# Reading a Minibinder Interface, One Mutation at a Time

The target is a bacterial phosphoribosyltransferase domain-containing protein, or possibly one domain of it: MKGKGKICRIDDWDKPEAVKCKSWSHQERLCDLKEKVSLHKKGDIYYISQFARSKTGTSFSEIKQSEELASFFAERACEFLHRFIVGGYEGWCIVNTPRRRHYEGFHFATSICAKIAGAVKIPFYENAIQCLTKDRLNPEFFLLRPIREKKIIVYDDILTTGSTLLATYELLKDSEQLLFLVGINNH

The starting design is a 64-residue minibinder: NDNEDIDIEVDDLWNEIKKTFKEVKKTKDPETIKLLRKLLSLFMRALGLKNTKESQDKILKKYA

A model of the two together, with the target as the first chain:
Amino acid sequence: MKGKGKICRIDDWDKPEAVKCKSWSHQERLCDLKEKVSLHKKGDIYYISQFARSKTGTSFSEIKQSEELASFFAERACEFLHRFIVGGYEGWCIVNTPRRRHYEGFHFATSICAKIAGAVKIPFYENAIQCLTKDRLNPEFFLLRPIREKKIIVYDDILTTGSTLLATYELLKDSEQLLFLVGINNH
Amino acid sequence: NDNEDIDIEVDDLWNEIKKTFKEVKKTKDPETIKLLRKLLSLFMRALGLKNTKESQDKILKKYA
């Protein structure tokens, strides 16, 4: 059987065993995600990723259209947060990174952020960070409104180059605590 | 800046912290205590948490 890897649900630290293979359904062409909660340091920036993508790529656009996967990403993020946010969520908020293009309708990253915020009962500053420059390599970010909380989860659904995290760090580095959480590390 | 990039599983780092903490409780070795604090410092910074001895101790109490 040539499953492309596994889509798994990781509970707690150790159980149950992750689902190993998908069926031969059309879903095998979407994404071969492996839940692998990893800590990364790049320069002065630390971030946590939820999933690794296999070498055989499926369309990120297909992943980004799935409300079911957005719910799964949020669920797994909340389990991670519950384990490690000591002392509860008072004083925390969540923000999404800027969208590359303006688009009405379903947005994967903001759907995930809204679900996390609802589940852990923190404010979500939806689209409060904007990029006005067209330079993908050196974007500059601005706040469209003040963020009152001093402890911030910055969520990015798919990380490719890291320039978005760096620009967000430069904007928010005066906060008390800054947790970068990404869905898929495709770096 | 030189080769400080890190890519490790959170569970592996946490297991190493727990192992080191057990060794500290057994031996009280100053070098092992220093290692424990270094690993906790990395962990706290990665989680975006306040990186003080007090915060590190809270995480140890809760999860180790």

The site has two main parts. Along target residues K36 to K41, a loop runs into a strand whose backbone forms hydrogen bonds with the binder's N-terminal segment. Beside it lies a largely hydrophobic surface, where target strand residues L39 and Y46 and helix residues F80 and F84 meet the second of the binder's three helices.

All structures here, and all verdicts on whether a mutation strengthens, weakens or maintains binding, come from computation rather than measurement. Each trial mutates the baseline, meaning the best design so far, and is compared with it.

## 1. D7Y

Problem: What happens when D7Y puts an aromatic ring in place of an acid in the binder's N-terminal loop?

Solution: Predicted affinity is about the same, so the baseline stands. The aspartate rests against target H40, and tyrosine keeps that contact while also reaching target G5. The binder shifts, and its R45 gains a hydrogen bond to target Y46, but the added contacts bring no clear advantage.

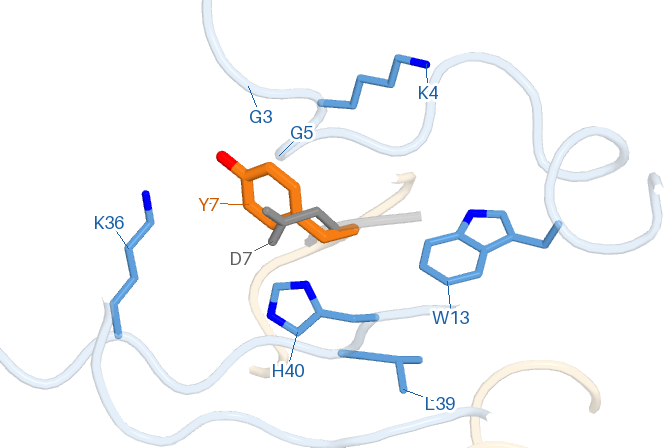
D7Y near target G5, K36 and H40, with the old binder laid onto the new pose, the old side chain gray, the new one orange and target residues blue. Each close-up shows one of several predicted models, with close polar atoms joined by dashes; the text goes by what most predictions agree on, which may be fewer bonds.

## 2. L47R

Problem: How does L47R, which adds a positive charge at the end of binder helix 2, affect the complex?

Solution: It is predicted to destabilize the complex severely and is discarded. Leucine lies against target F80 and F84, whereas the arginine variant cannot be placed reliably on the target. Burying a charge against these nonpolar rings is probably too costly.

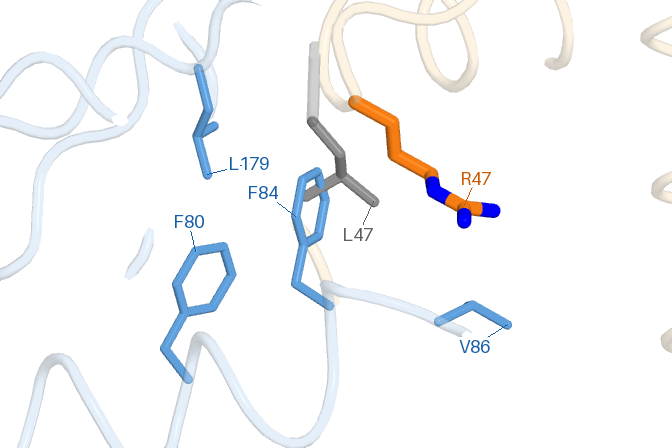
L47R with target F80, F84, V86 and L179.

## 3. E9S

Problem: E9S shortens and neutralizes the side chain just before binder helix 1. What follows?

Solution: Predicted affinity decreases sharply, so glutamate stays. Binder E9 sits against target K36, and with serine no dependable binding arrangement emerges. The long, acidic side chain may complement the lysine in both shape and charge, although no salt bridge is modelled between them.

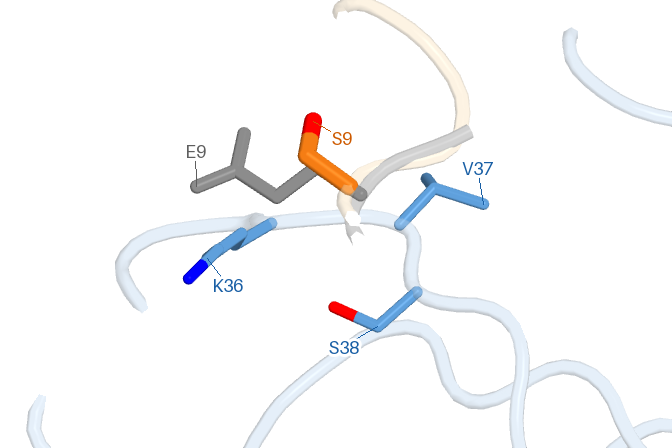
E9S beside target K36, V37 and S38.

## 4. R45L

Problem: What does R45L do by placing a branched hydrocarbon in binder helix 2?

Solution: The mutation is expected to reduce affinity and is dropped. Both side chains touch target Y46, but the variant loses the backbone hydrogen bond between binder I6 and target K41. Arginine's flat guanidinium group may suit the tyrosine ring better than a branched tip does.

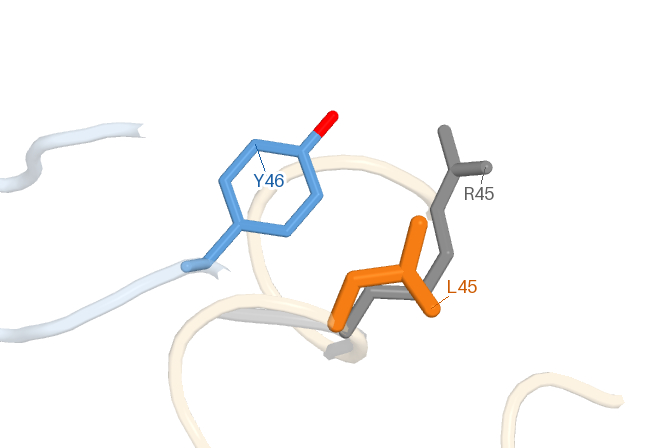
R45L next to target Y46.

## 5. V10E

Problem: How does the design fare when V10E brings an acid to the start of binder helix 1?

Solution: V10E is predicted to be very harmful and is not kept. Valine contacts target V37, S38 and F84 while its backbone hydrogen-bonds to V37. With glutamate, the binder's position becomes uncertain, plausibly because a carboxylate would have to shed water in a mostly nonpolar recess.

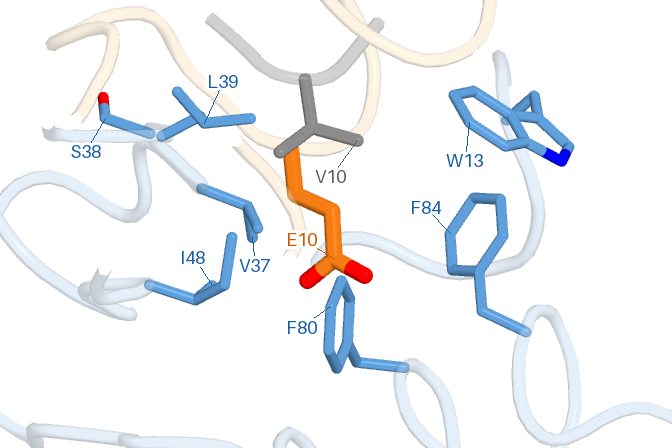
V10E laid onto the earlier design's pose, among target V37, I48, F80 and F84.

## 6. V10T

Problem: V10T preserves valine's branched shape but swaps a methyl for a hydroxyl. Does that matter?

Solution: A large loss of affinity is predicted, and the baseline is unchanged. Where valine nestles against target V37, S38 and F84, threonine yields no trustworthy complex. Since the two are nearly the same size, polarity is the likely problem.

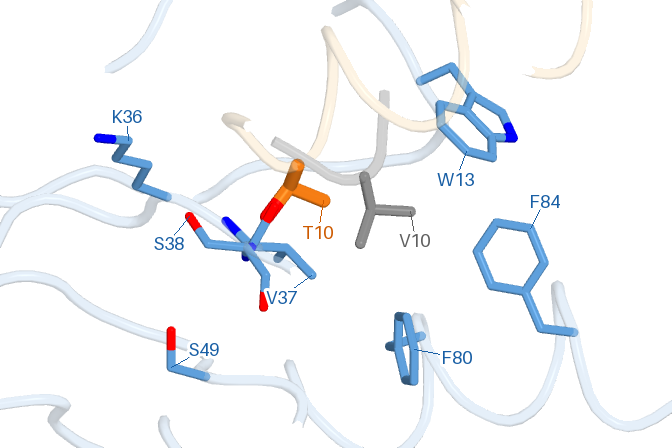
V10T superimposed on the earlier design's pose, with target V37, S38, F80 and F84.

## 7. K58Q

Problem: What is the effect of K58Q, which removes a charge from binder helix 3?

Solution: It is predicted to be harmless but offers no clear gain, so lysine remains. Either side chain only grazes target V86, which suggests that this charge contributes little to the interface.

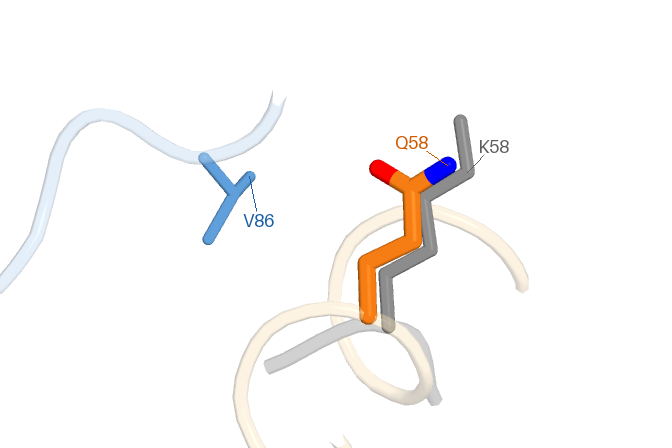
K58Q near target V86.

## 8. G48F

Problem: G48F adds a large ring to the loop after binder helix 2. How does the complex respond?

Solution: Predicted affinity falls steeply, and the mutation is rejected. Glycine makes only glancing contact with target W92 and Q177 to L179, yet the phenylalanine variant finds no convincing fit. There may be no room for a ring, or the turn may need backbone angles that glycine adopts most easily.

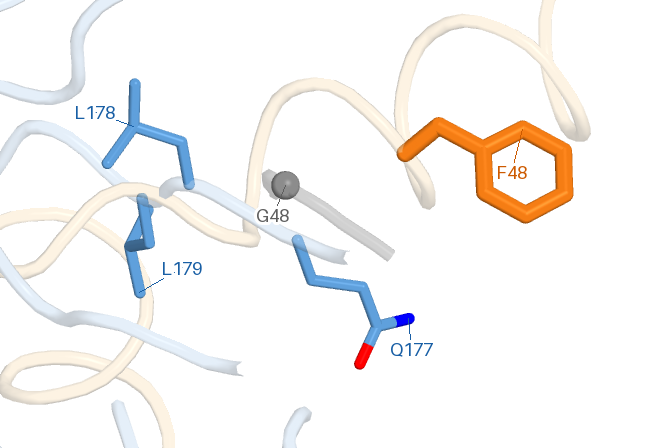
G48F laid onto the earlier design's pose, beside target Q177, L178 and L179.

## 9. W14Y

Problem: What comes of W14Y, an exchange of one aromatic residue for another in binder helix 1?

Solution: W14Y is expected to enhance affinity and joins the baseline. Tryptophan has no consistent contact with the target, while tyrosine settles against target F84, perhaps because the smaller ring fits there more readily.

The interface also adjusts elsewhere. Binder L47 gains a backbone hydrogen bond to target Q177 and loses contact with target F80. Binder I6 gives up its backbone bond to target K41, and binder I59 leaves target V86. The predicted gain may reflect this whole rearrangement.

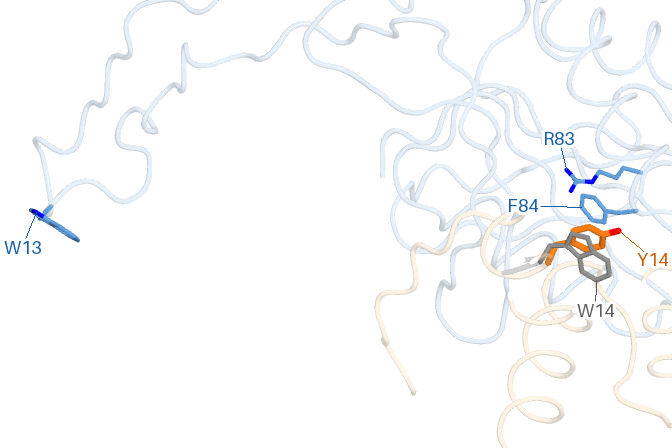
W14Y with target W13, R83 and F84.

## 10. V10M

Problem: How does V10M, with its longer, flexible, nonpolar side chain, play out at the start of binder helix 1?

Solution: Predicted affinity increases, and V10M is carried forward with W14Y. Methionine retains the backbone bond to target V37 and the packing against V37 and F84. It trades contact with target S38 for I48 and F80, while binder D7 gains a salt bridge to target K36. Taken with the glutamate and threonine results, this suggests a hydrophobic pocket deeper than valine can fill.

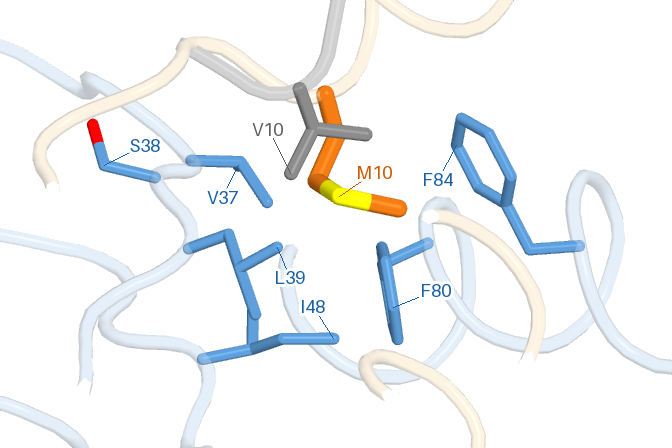
V10M among target V37, S38, I48, F80 and F84.

## 11. L47Y

Problem: What happens when L47Y puts a phenol ring at the end of binder helix 2?

Solution: The mutation is predicted to destabilize the complex, so leucine stays. Tyrosine preserves the contact with target F84 and the backbone bond to target Q177. It also reaches target I85 and V86, hydrogen-bonding to the latter's backbone. However, neighboring binder G48 loses a backbone hydrogen bond that it makes to target L178 in the current baseline, a loss that may outweigh the additions.

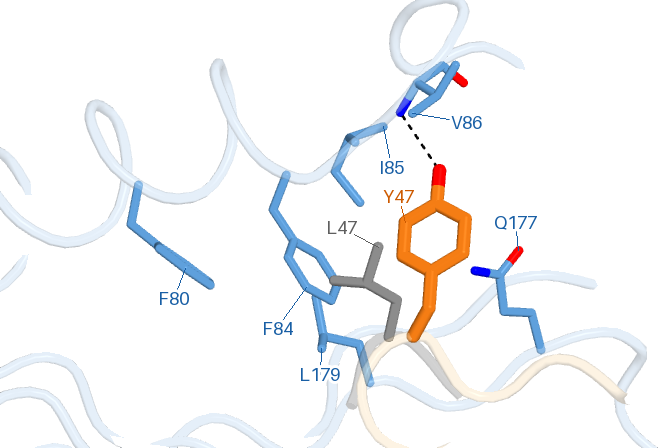
L47Y with target F84, I85, V86 and Q177.

## 12. G48R

Problem: G48R gives the loop after binder helix 2 a long, charged side chain. What is the result?

Solution: It is expected to reduce affinity greatly and is set aside. Glycine pairs its backbone with target L178, while the arginine variant has no well-defined placement. Two chemically different replacements have now fared badly, which points to glycine's small size or backbone freedom as the important feature.

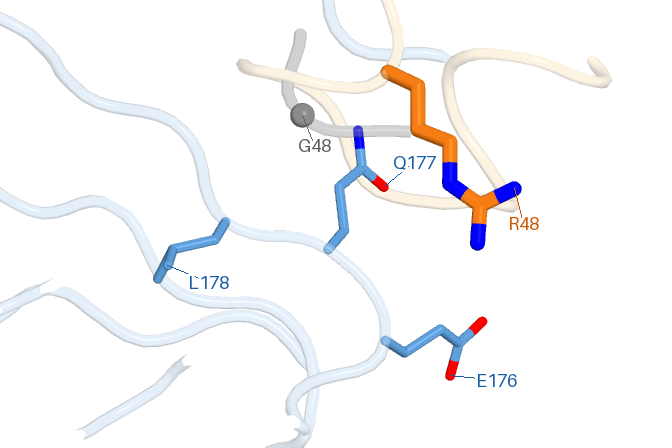
G48R overlaid on the earlier design's pose, near target E176, Q177 and L178.

## 13. I8L

Problem: I8L moves a side-chain branch point in the binder's N-terminal loop. Does the target distinguish the isomers?

Solution: Predicted affinity decreases, and isoleucine is retained. Both residues form a backbone hydrogen bond with target L39, and the variant even adds a bond from binder K62 to the backbone of target I85. The contacts do not explain the decline. One possibility is that isoleucine, branched close to the backbone, better supports an extended chain.

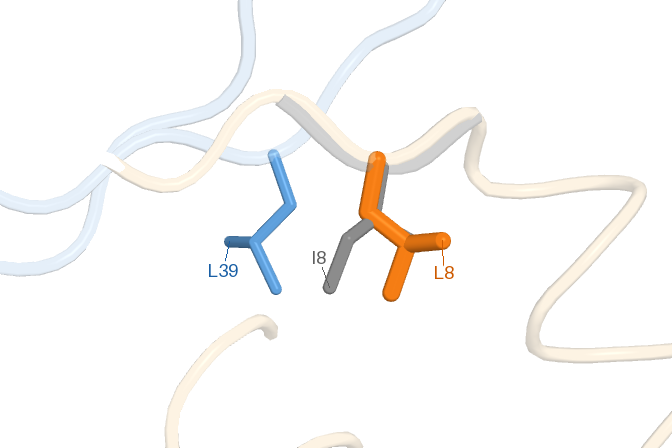
I8L beside target L39.

## 14. L49P

Problem: What does L49P do by stiffening the loop between binder helices 2 and 3?

Solution: L49P is predicted to be harmful and is left out. Proline touches target Q177 as leucine does, and binder L47 and K58 gain packing against target F80 and V86, respectively. But the backbone bond from binder G48 to target L178 disappears. As with L47Y, extra packing seems a poor exchange for that bond.

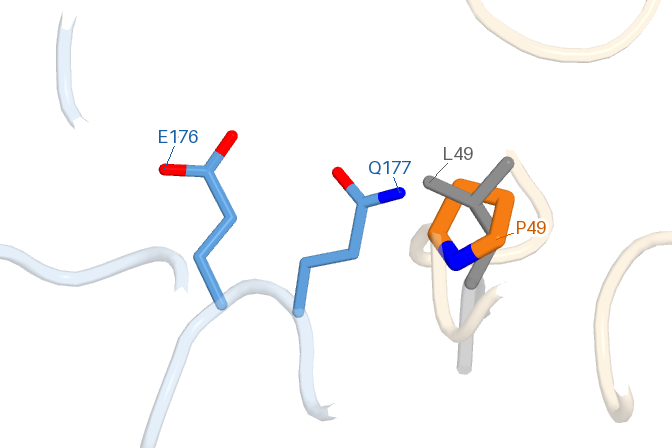
L49P near target E176 and Q177.

## 15. K62L

Problem: How does the design respond to K62L, which makes a charged position in binder helix 3 hydrophobic?

Solution: K62L is predicted to stabilize the complex and becomes part of the baseline. Both residues lean on target V86, so the gain involves no new partner. Leucine probably offers the valine a better nonpolar surface, with no charged tip to keep hydrated.

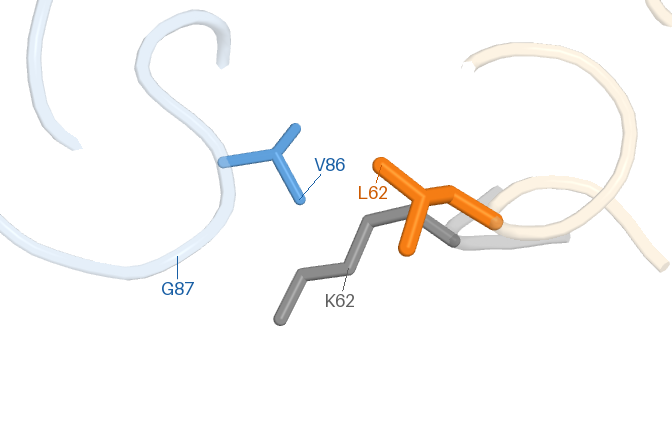
K62L with target V86 and G87.

## 16. E4K

Problem: What follows when E4K reverses a charge near the binder's N-terminus?

Solution: Predicted affinity is essentially unchanged, and the baseline keeps glutamate. The original side chain only brushes target K41 and G43, and lysine has similarly faint contact with K41. This loop position appears too peripheral for its charge to matter much.

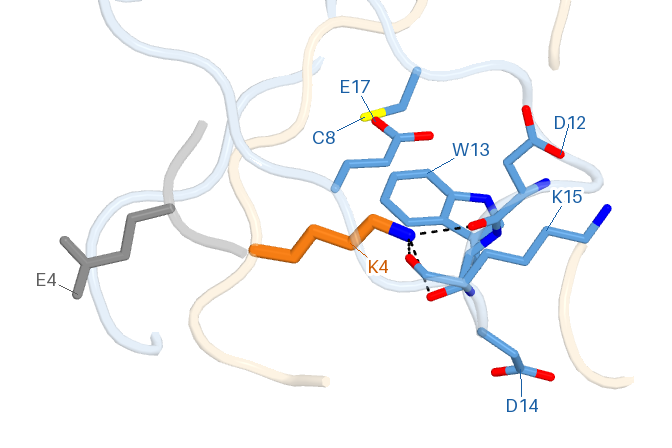
E4K with the old binder laid onto the new pose, showing target D12, W13, D14, K15 and E17.

## 17. L42K

Problem: L42K replaces a branched hydrocarbon with an amine-tipped chain in binder helix 2. How does it fare?

Solution: The complex is predicted to be far less stable, so the mutation is dropped. Leucine fits against target L39 and Y46, whereas lysine loses Y46 and scarcely reaches L39. Its charged end probably favors water, leaving this hydrophobic patch poorly covered.

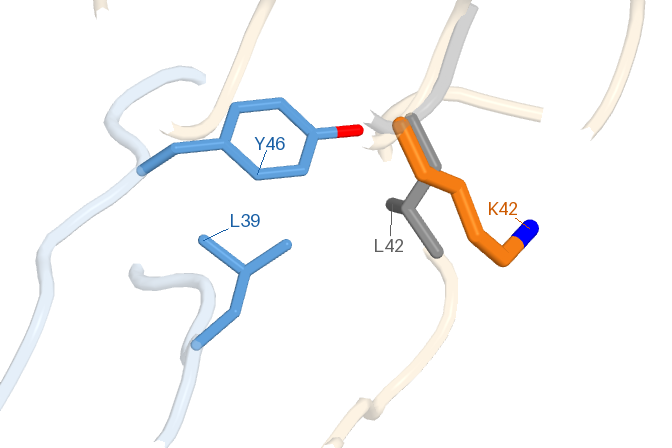
L42K beside target L39 and Y46.

## 18. R45F

Problem: What is the effect of R45F, which exchanges a charge for an aromatic ring in binder helix 2?

Solution: It is predicted to be roughly neutral, and arginine stays. Phenylalanine lies against target Y46 just as arginine does. Given the predicted loss with leucine, a flat group seems to matter more here than a positive charge.

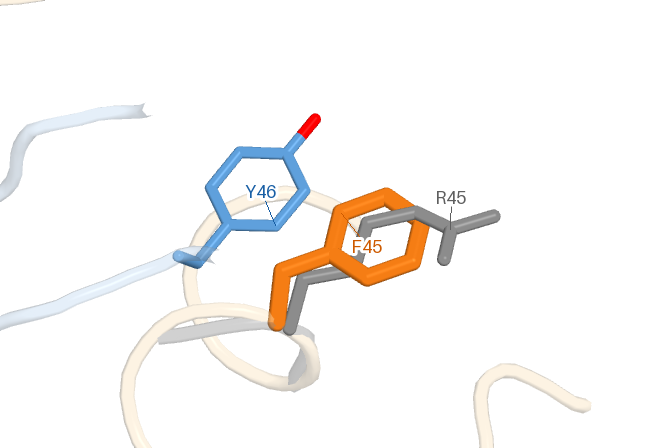
R45F next to target Y46.

## What this target wants from a binder

The best design carries V10M, W14Y and K62L, and its predicted binding is far better than that of the start: NDNEDIDIEMDDLYNEIKKTFKEVKKTKDPETIKLLRKLLSLFMRALGLKNTKESQDKILKLYA

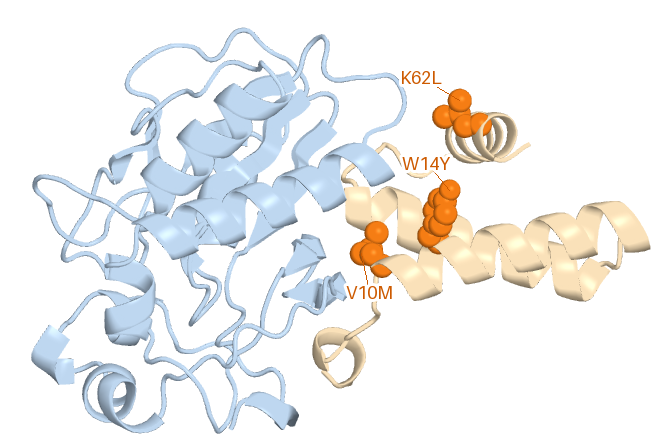
The whole final complex, with the target pale blue, the binder pale orange and the side chains changed by V10M, W14Y and K62L as orange spheres.

The predictions favor a hydrophobic center. Binder position 10 does best with a long nonpolar side chain that reaches target I48 and F80. Binder Y14 and F43 set aromatic rings against target F84, binder L42 covers target L39 and Y46, and binder L62 meets target V86. Leucine is the preferred residue among those tried at binder position 47, while position 45 appears to suit a flat group against target Y46.

Around that center, the modelled interface relies on backbone pairing, with binder I8, M10 and G48 bonded to target L39, V37 and L178, respectively. The predictions favor keeping the binder's isoleucine at 8, glutamate at 9 beside target K36, and glycine at 48. Binder D7 and D11 form salt bridges with target K36 and R83, though no trial isolates their worth, and binder positions 4 and 58 tolerate the changes tried.

The predictions argue against polar residues at binder position 10, positive charges at 42 or 47, bulky side chains at 48 and proline at 49. They also caution against chasing extra contacts at the expense of the backbone bond between binder G48 and target L178.